# Mutating an antibody Fv against a HIRAN domain-containing protein

The target was a HIRAN domain-containing protein from Chromatiaceae.

Target sequence: MSHPQRPAASVHEPCLDEAIIGRHLVIQRSRLAGFRHHEAPALLPALRAGSHLTLTAERDNPHDDDAVAIHWQGHMLGYLPRGENLVVARLLARQRRLSARIRRLVPDAEHNQRLQIEVLMH

Starting Fv, with its heavy (H:) and light (L:) chains each numbered sequentially: VH: QVQLQQSGAELVRPGTSVKVSCKASGYSITDAIMQWIKQRPGQGLEWIGVIDAGNDYIDYNANFKGKATLTADKSSSIVYMQLSSLTSDDSAVYFCARFNFREISAIDYWGQGTTLTVSS VL: DVVMTQTPLSLPVSLGDQASISCSSSQSLVYSNGNISIHWYLQKPGQSPKLLIYKLSNRFSGVPDRFSGSGSGTYFTLKISRVEAEDLGVYFCSQQKEYPFTFGGGTKLEIK

Structure prediction before any mutation:
Amino acid sequence: MSHPQRPAASVHEPCLDEAIIGRHLVIQRSRLAGFRHHEAPALLPALRAGSHLTLTAERDNPHDDDAVAIHWQGHMLGYLPRGENLVVARLLARQRRLSARIRRLVPDAEHNQRLQIEVLMH
Amino acid sequence: QVQLQQSGAELVRPGTSVKVSCKASGYSITDAIMQWIKQRPGQGLEWIGVIDAGNDYIDYNANFKGKATLTADKSSSIVYMQLSSLTSDDSAVYFCARFNFREISAIDYWGQGTTLTVSS
Amino acid sequence: DVVMTQTPLSLPVSLGDQASISCSSSQSLVYSNGNISIHWYLQKPGQSPKLLIYKLSNRFSGVPDRFSGSGSGTYFTLKISRVEAEDLGVYFCSQQKEYPFTFGGGTKLEIK
Repeated sequence: MSHPQRPAASVHEPCLDEAIIGRHLVIQRSRLAGFRHHEAPALLPALRAGSHLTLTAERDNPHDDDAVAIHWQGHMLGYLPRGENLVVARLLARQRRLSARIRRLVPDAEHNQRLQIEVLMH
Repeated sequence: QVQLQQSGAELVRPGTSVKVSCKASGYSITDAIMQWIKQRPGQGLEWIGVIDAGNDYIDYNANFKGKATLTADKSSSIVYMQLSSLTSDDSAVYFCARFNFREISAIDYWGQGTTLTVSS
Repeated sequence: DVVMTQTPLSLPVSLGDQASISCSSSQSLVYSNGNISIHWYLQKPGQSPKLLIYKLSNRFSGVPDRFSGSGSGTYFTLKISRVEAEDLGVYFCSQQKEYPFTFGGGTKLEIK
């Protein structure tokens, strides 16, 4: 059954103009993988577009040596998807300054569609 | 030091509405997520819905859509639950409860409860 | 929805006894990082529930060390090593991994 829509007041879509002005370059937009297997479902009320996310390369991950873990305020939310993690994993290994944020949050979508994130290079 | 102080017991007639308050102190209501939970004798604890006042986020259990309405007043640090079109099935104790995502990722404190009696 | 099944419904004890309460879930409560969203509450007569154990085995502030929690992906146990009079009441397990948050049906710990 459908859920009530999250109020639109917290939705933030970063615009291309912000990326172009030279503070950041958006290098990737991805869905969050593993949403249901981590803390994101219980934290959904506190997440919003623009929420700052951290990226951690997990080179010792037994399932994917290019795994990039995504955290919000110390809470594990999930990973970048396998087919989309190589560039970010290699940039992190080369110590490039990267950040991430929630680009879009769709609370009523299927689990793998609820969070879209973007990765920023500085 | 964290306290959730709820409004007092209500005795009401069927078909009316009631609004229960939950005043939070000892923390910022934007630093946690507020839950509402119903307890009827013999039916245990049933989750009603959630409100995050800092994000203006509200969601409901399907069983309470159209029955419960959650709102918040950030300046007063109060969360409200209105129950509409009351019937005897709505007679219960209602709790507000804080989900502490910052420290333990669990409900840590509950209000004292508000007893609602719907009497014909 | 995640269904929580709690046993027994009533647990009569003598003071000083060890008590054990079980809870099972219809789905795994284990996150991939090893964290487990199972929590235990005590509701004393006329009071609201109070948190005892969070995330499987962590005692909340002020909870005596005679309370312990353990379990696996879908089966969990709360143990009280030496029951005291202040421990009497109704115990609930809860999953808070996903909405709706759900609770076990309760276990009444009472004197024989």

All structures and outcomes here were computed predictions, untested by experiment.

## Design 1: H:F101L/H:S105T

With H:F101L/H:S105T, the complex was predicted to hold about as well as before. In CDR-H3, H:F101 had rested against target L43, A46 and W72. The smaller leucine reached only A46, though its backbone still hydrogen-bonded to target H75. H:T105 traded serine's hydrogen bond to target E39 for packing against H75, and H:F99 lost touch with target A42. The contacts did not explain why these losses cost so little. The starting design was retained.

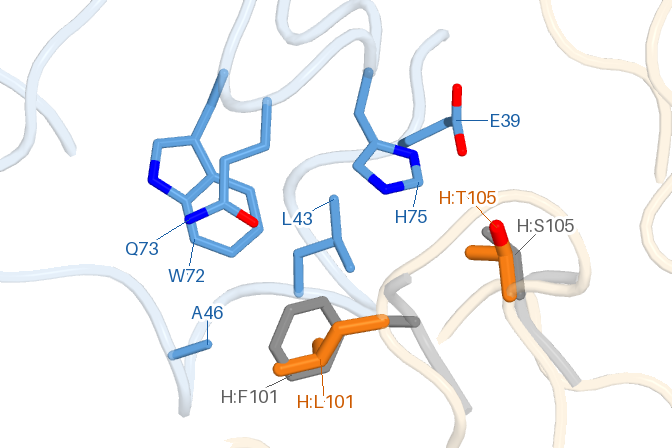
H:F101L/H:S105T, with old side chains in gray, new ones in orange, and target E39, L43, A46, W72, Q73 and H75 in blue. Here and below, any dashes link polar atoms that lie close in one sampled model; the text goes by what most predictions agree on, which may be fewer bonds.

## Design 2: H:N55D/L:Y31S

For H:N55D/L:Y31S, the predicted outcome was a large loss of affinity. H:N55 in CDR-H2 had hydrogen-bonded to the backbone of target P45, A46 and L47, while L:Y31 in CDR-L1 had lain against target H38 and E39. The variant could not be placed reliably on the target. Aspartate lacks asparagine's donor group and serine offers little packing surface, so either mutation could have been responsible. Neither was kept.

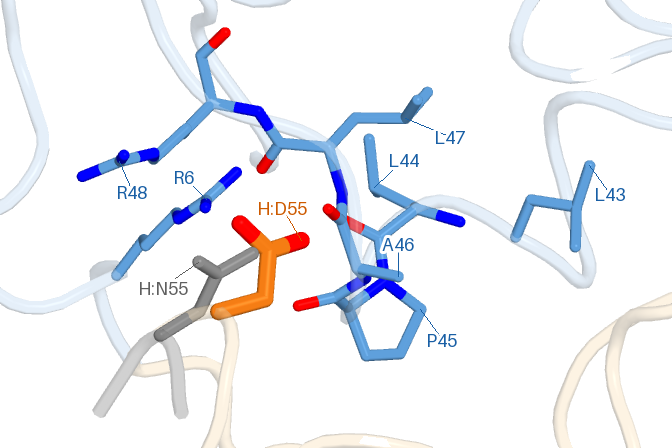
H:N55D, laid onto the earlier design's pose, near target P45, A46, L47 and R48.

## Design 3: L:Y31L

Carrying L:Y31L, the binder was predicted to hold the target far more loosely than the starting design did. Leucine remained hydrophobic but lacked the flat ring that had met target H38 and E39. No dependable binding arrangement emerged, suggesting that this version of the interface relied on the tyrosine's contacts. The mutation was dropped.

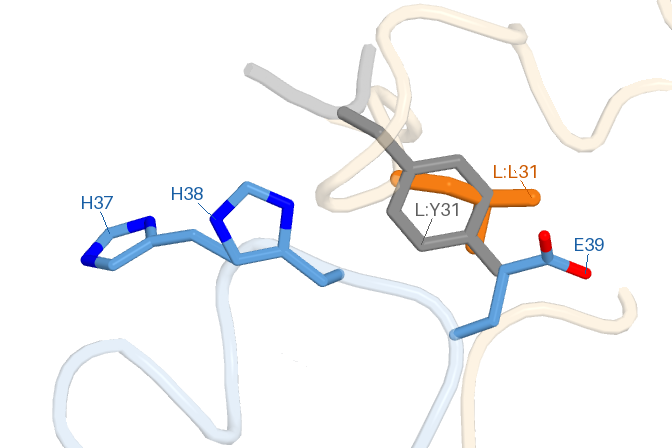
L:Y31L, superimposed on the earlier design's pose, beside target H37, H38 and E39.

## Design 4: L:Y31P

With L:Y31P in place, predicted engagement of the target was much worse than for the starting design. Proline removed the same ring from target H38 and E39. It also restricts the backbone and has no amide hydrogen, so it may have distorted CDR-L1, although the modelled complex was too uncertain to show this. L:Y31 stayed.

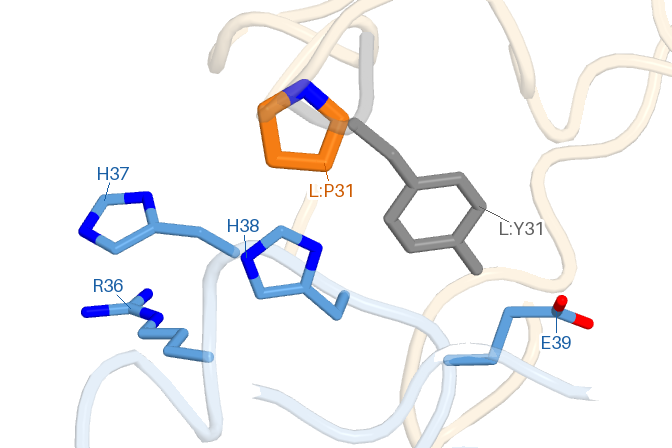
L:Y31P, laid onto the earlier design's pose, with target R36, H37, H38 and E39.

## Design 5: H:D59N/L:N33D

The binder bearing H:D59N/L:N33D was expected to engage the target far less tightly than the starting design. Neither H:D59 in CDR-H2 nor L:N33 in CDR-L1 had touched the target consistently, and the variant had no reliable placement, so contacts offered no explanation. The pair moved a negative charge between loops, possibly bringing it too near target E39, but their effects could not be separated. Both were discarded.

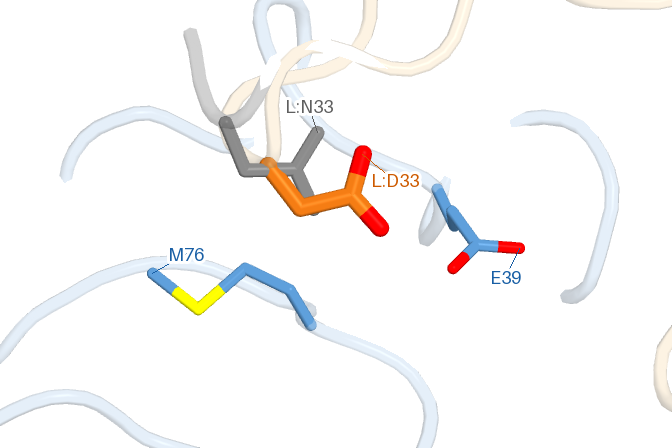
L:N33D, overlaid on the earlier design's pose, with target E39 and M76.

## Design 6: L:Y99T

The L:Y99T mutation seemed to hurt predicted binding badly. In CDR-L3, the tyrosine had covered target A42 and P45, two small nonpolar residues on a helix. Such a surface suits a broad aromatic ring, and the short, branched threonine probably could not span it, though its own contacts could not be established. The starting design remained the best design so far.

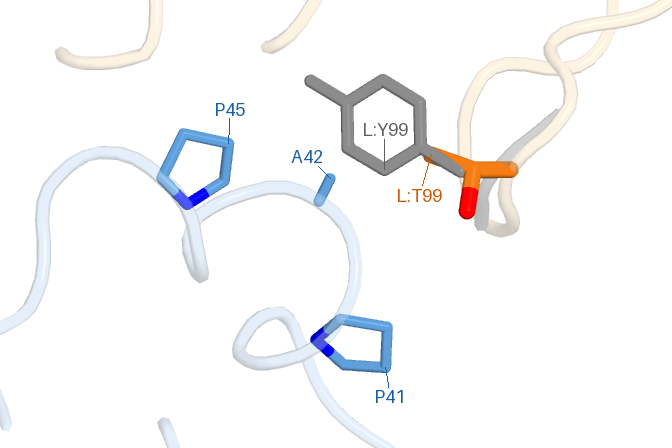
L:Y99T, laid onto the earlier design's pose, near target P41, A42 and P45.

## Design 7: H:D52Y

Owing to H:D52Y, the complex was predicted to strengthen. The CDR-H2 aspartate had touched only target P45, whereas tyrosine packed against both P45 and A46. A carboxylate is costly to strip of water, and neither target side chain could repay that cost with a hydrogen bond. The gain may therefore have come from removing the charge as much as from any added packing. This became the best design so far, and H:D52Y was carried forward.

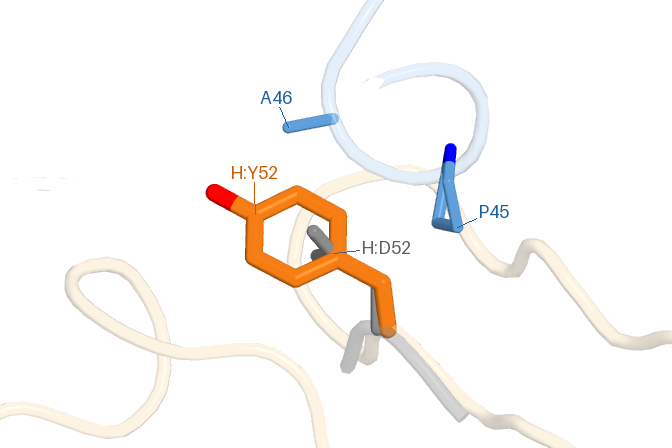
H:D52Y beside target P45 and A46.

## Design 8: H:G54I/H:F101Y

For H:G54I/H:F101Y, the prediction was essentially unchanged affinity relative to the best design so far. H:I54 only grazed target R48, as glycine had. H:Y101 preserved the packing against target L43, A46 and W72, along with the backbone hydrogen bond to H75. The added bulk and hydroxyl apparently fitted without finding anything useful to do, and neither mutation was adopted.

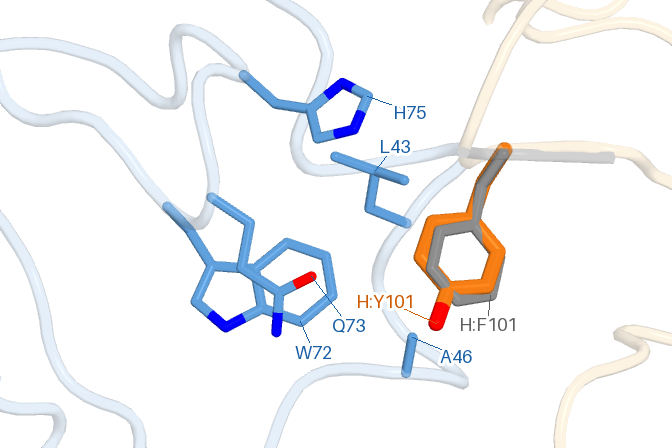
H:F101Y among target L43, A46, W72, Q73 and H75.

## Design 9: L:F101W

On this binder, L:F101W gave looser predicted binding than the best design so far. Both rings touched target A42 from CDR-L3, but with tryptophan a hydrogen bond between the backbones of L:K97 and target A42 disappeared. The larger indole may have crowded the loop while reaching no additional target residue. Phenylalanine was retained.

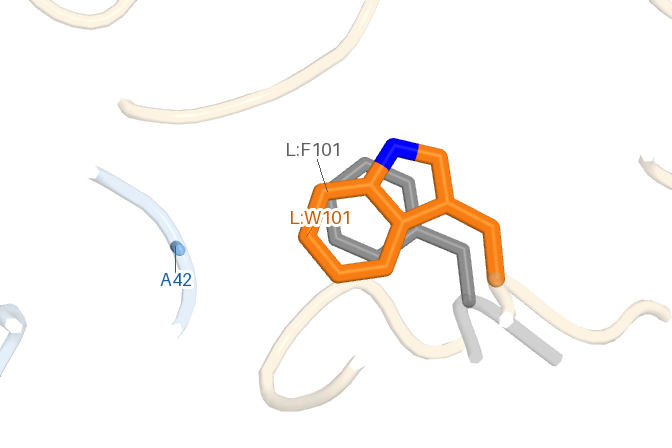
L:F101W next to target A42.

## Design 10: H:Y57H/H:F99Y

With H:Y57H/H:F99Y in place, the target was predicted to be engaged about as well as by the best design so far. H:H57 kept the contact with target P45 but lost P107, and H:Y99 met target A42 as phenylalanine had.

Elsewhere, L:Y99 gained a hydrogen bond to the backbone of target A42 while L:K97 lost its own, and H:N55 lost its bonds to target R48 and the A46 backbone. These individual bonds thus seemed dispensable or replaceable. The pair was not kept.

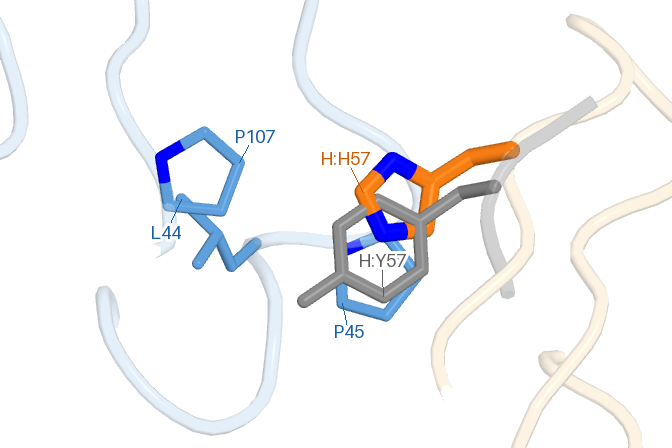
H:Y57H with target L44, P45 and P107.

## Design 11: L:Y31L on the H:D52Y background

The binder bearing L:Y31L, now alongside H:D52Y, was computed to engage the target about as tightly as the best design so far. Leucine stayed against target H38 and gave up E39. The same mutation had been very damaging in design 3, so H:D52Y plausibly anchored the complex well enough to tolerate a smaller CDR-L1 contact. A mutation's effect can depend on the rest of the interface. With nothing gained, L:Y31 stayed.

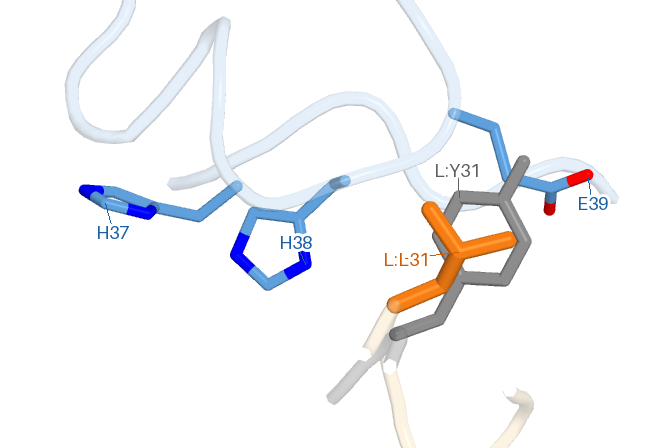
L:Y31L beside target H37, H38 and E39.

## Design 12: H:Y52F

The H:Y52F mutation seemed to do little or nothing to predicted binding. Phenylalanine lay against target P45 and A46 just as tyrosine had. This suggested that the hydroxyl contributed little, consistent with those nonpolar neighbors. The best design so far kept H:Y52.

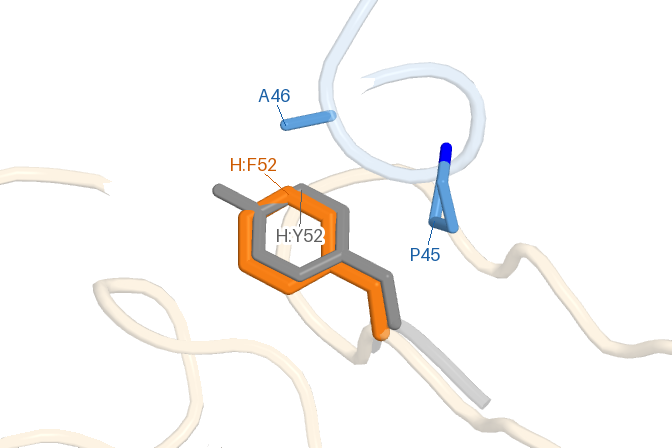
H:Y52F with target P45 and A46.

## Design 13: H:Y52S

After H:Y52S, the modelled complex stayed about as strong as the best design so far. Serine lost target A46 but still touched P45 and hydrogen-bonded to its backbone. H:I33 picked up the A46 contact, while L:F101 parted from target A42. A ring was evidently unnecessary here. Because tyrosine, phenylalanine and serine are all neutral, the simplest inference was that the original aspartate's charge had been the liability. H:Y52 was again retained.

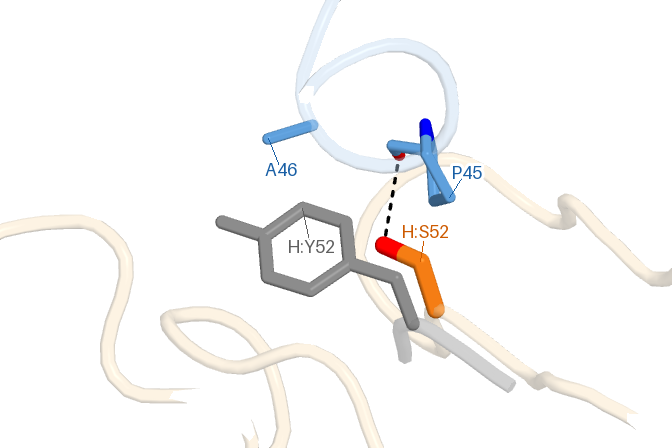
H:Y52S near target P45 and A46.

## Design 14: H:Y57W/H:R102Y

For H:Y57W/H:R102Y, the predicted outcome was a steep fall in affinity from the best design so far. H:Y57 had rested on target P45 and P107, and H:R102 in CDR-H3 had hydrogen-bonded to target Q73. The variant yielded no trustworthy complex. Tryptophan may have been too bulky, or arginine's reach and charge may have been missed, but the pairing left the cause unresolved. Both mutations were dropped.

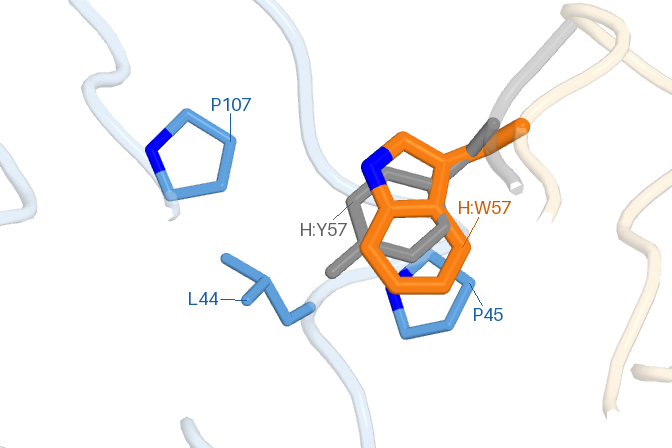
H:Y57W, superimposed on the earlier design's pose, with target L44, P45 and P107.

## Design 15: H:I33Y

Given H:I33Y, the binder was expected to hold the target much more loosely than the best design so far. The CDR-H1 isoleucine had sat against target P45, which several other binder side chains also surrounded. There was probably too little room for a tyrosine, although the variant's placement was too uncertain to confirm a clash. Isoleucine stayed.

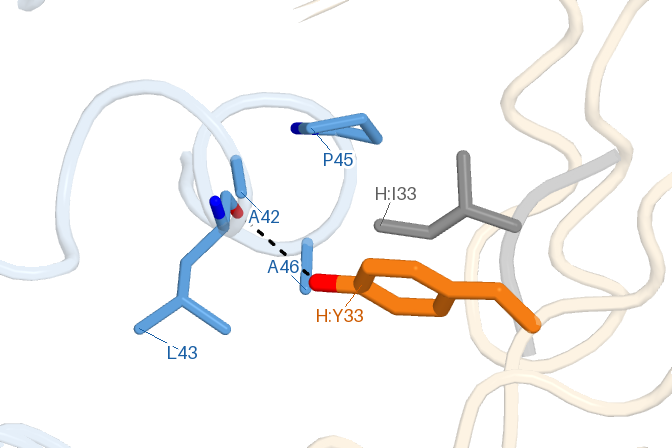
H:I33Y, laid onto the earlier design's pose, near target A42, L43, P45 and A46.

## Design 16: L:S32Y

With L:S32Y in place, the target was predicted to be engaged better than by the best design so far. The CDR-L1 serine had been hydrogen-bonded to target H38. Tyrosine instead packed against H38 and target Y79, while its backbone bonded to that of target H37. The broader aromatic contact plausibly outweighed the loss of both serine's bond and the contact between L:F101 and target A42. L:S32Y was carried forward with H:D52Y.

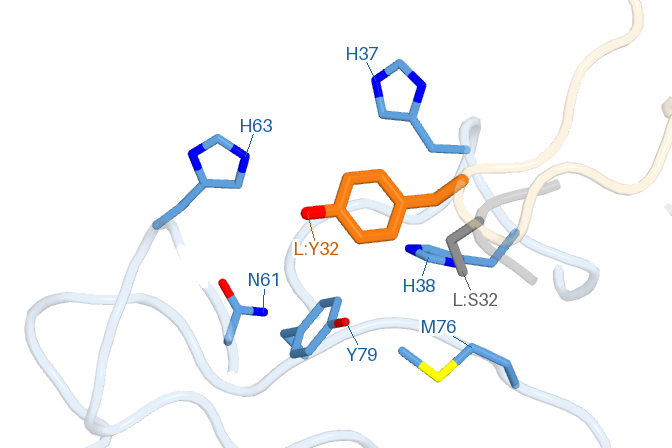
L:S32Y among target H37, H38, N61, H63, M76 and Y79.

## Design 17: H:N55T/L:S37P

The binder bearing H:N55T/L:S37P was predicted to engage the target more tightly than the best design so far. H:N55 had hydrogen-bonded to target R48 and the backbone of P45, A46 and L47. Threonine kept only the P45 bond but packed against A46 as well as R48, a role suited to its methyl group.

Neither L:S37 nor L:P37 made lasting contact with the target, yet L:Y31 in the same loop gained packing against target H37. Proline may have helped shape CDR-L1, but neither mutation could be credited separately. Both were kept.

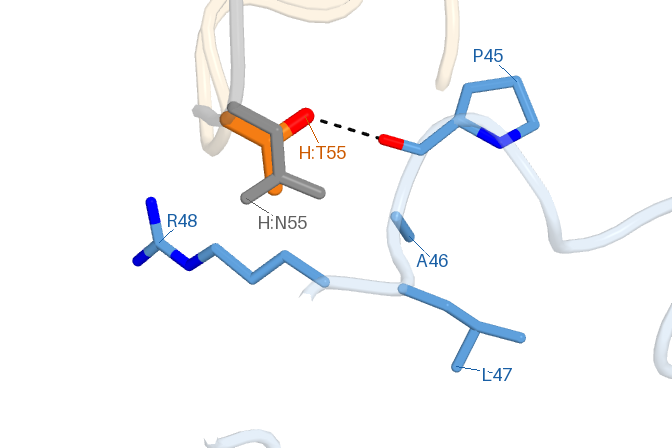
H:N55T beside target P45, A46, L47 and R48.

## The final design: H:D52Y/H:N55T/L:S32Y/L:S37P

Design 17 was the best overall. It was predicted to bind far better than the starting Fv, and its interface was modelled with confidence.

Final sequence: VH: QVQLQQSGAELVRPGTSVKVSCKASGYSITDAIMQWIKQRPGQGLEWIGVIYAGTDYIDYNANFKGKATLTADKSSSIVYMQLSSLTSDDSAVYFCARFNFREISAIDYWGQGTTLTVSS VL: DVVMTQTPLSLPVSLGDQASISCSSSQSLVYYNGNIPIHWYLQKPGQSPKLLIYKLSNRFSGVPDRFSGSGSGTYFTLKISRVEAEDLGVYFCSQQKEYPFTFGGGTKLEIK

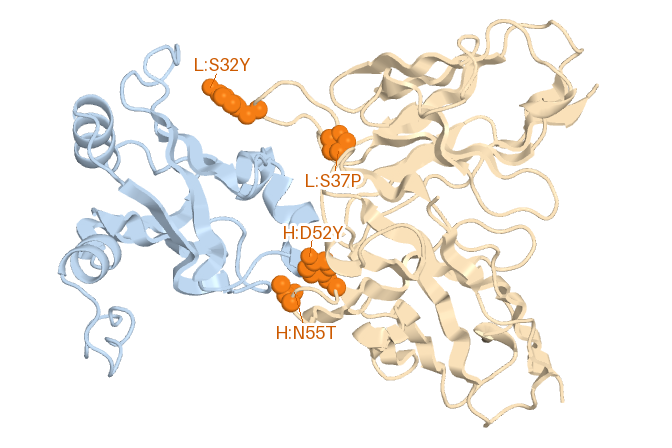
The whole final complex, with the target in pale blue, the binder in pale orange, and side chains that differ from the start as orange spheres.

## What the predictions favored for this target

The predictions favored a snug, uncharged surface around target A42, P45 and A46. Aliphatic H:I33 and H:V50 joined aromatic H:Y52, H:Y57 and L:Y99 around P45. At H:52, tyrosine, phenylalanine and serine served comparably, so neutrality seemed to matter more than size. H:T55 combined packing with a hydrogen bond to the target backbone, although its benefit was seen only together with L:P37. At H:101, either phenylalanine or tyrosine reached target L43, A46 and W72, and leucine was tolerated in a paired mutation.

At a second patch, around target H37, H38, E39 and Y79, the predictions favored tyrosines at L:31 and L:32. Polar side chains completed the interface: L:Q27 and L:E98 met target R36, L:K97 bonded to its backbone, H:R102 met target Q73, and H:S105 met target E39. None of these polar residues was tested alone.

The predictions argued against aspartate at H:52, larger side chains such as tyrosine at H:33 or tryptophan at L:101, and shrinking L:Y99 to threonine. Replacing L:Y31 was risky, with leucine tolerated only once H:D52Y was present. H:N55D/L:Y31S, H:D59N/L:N33D and H:Y57W/H:R102Y were strongly disfavored as pairs, with each mutation's share unknown.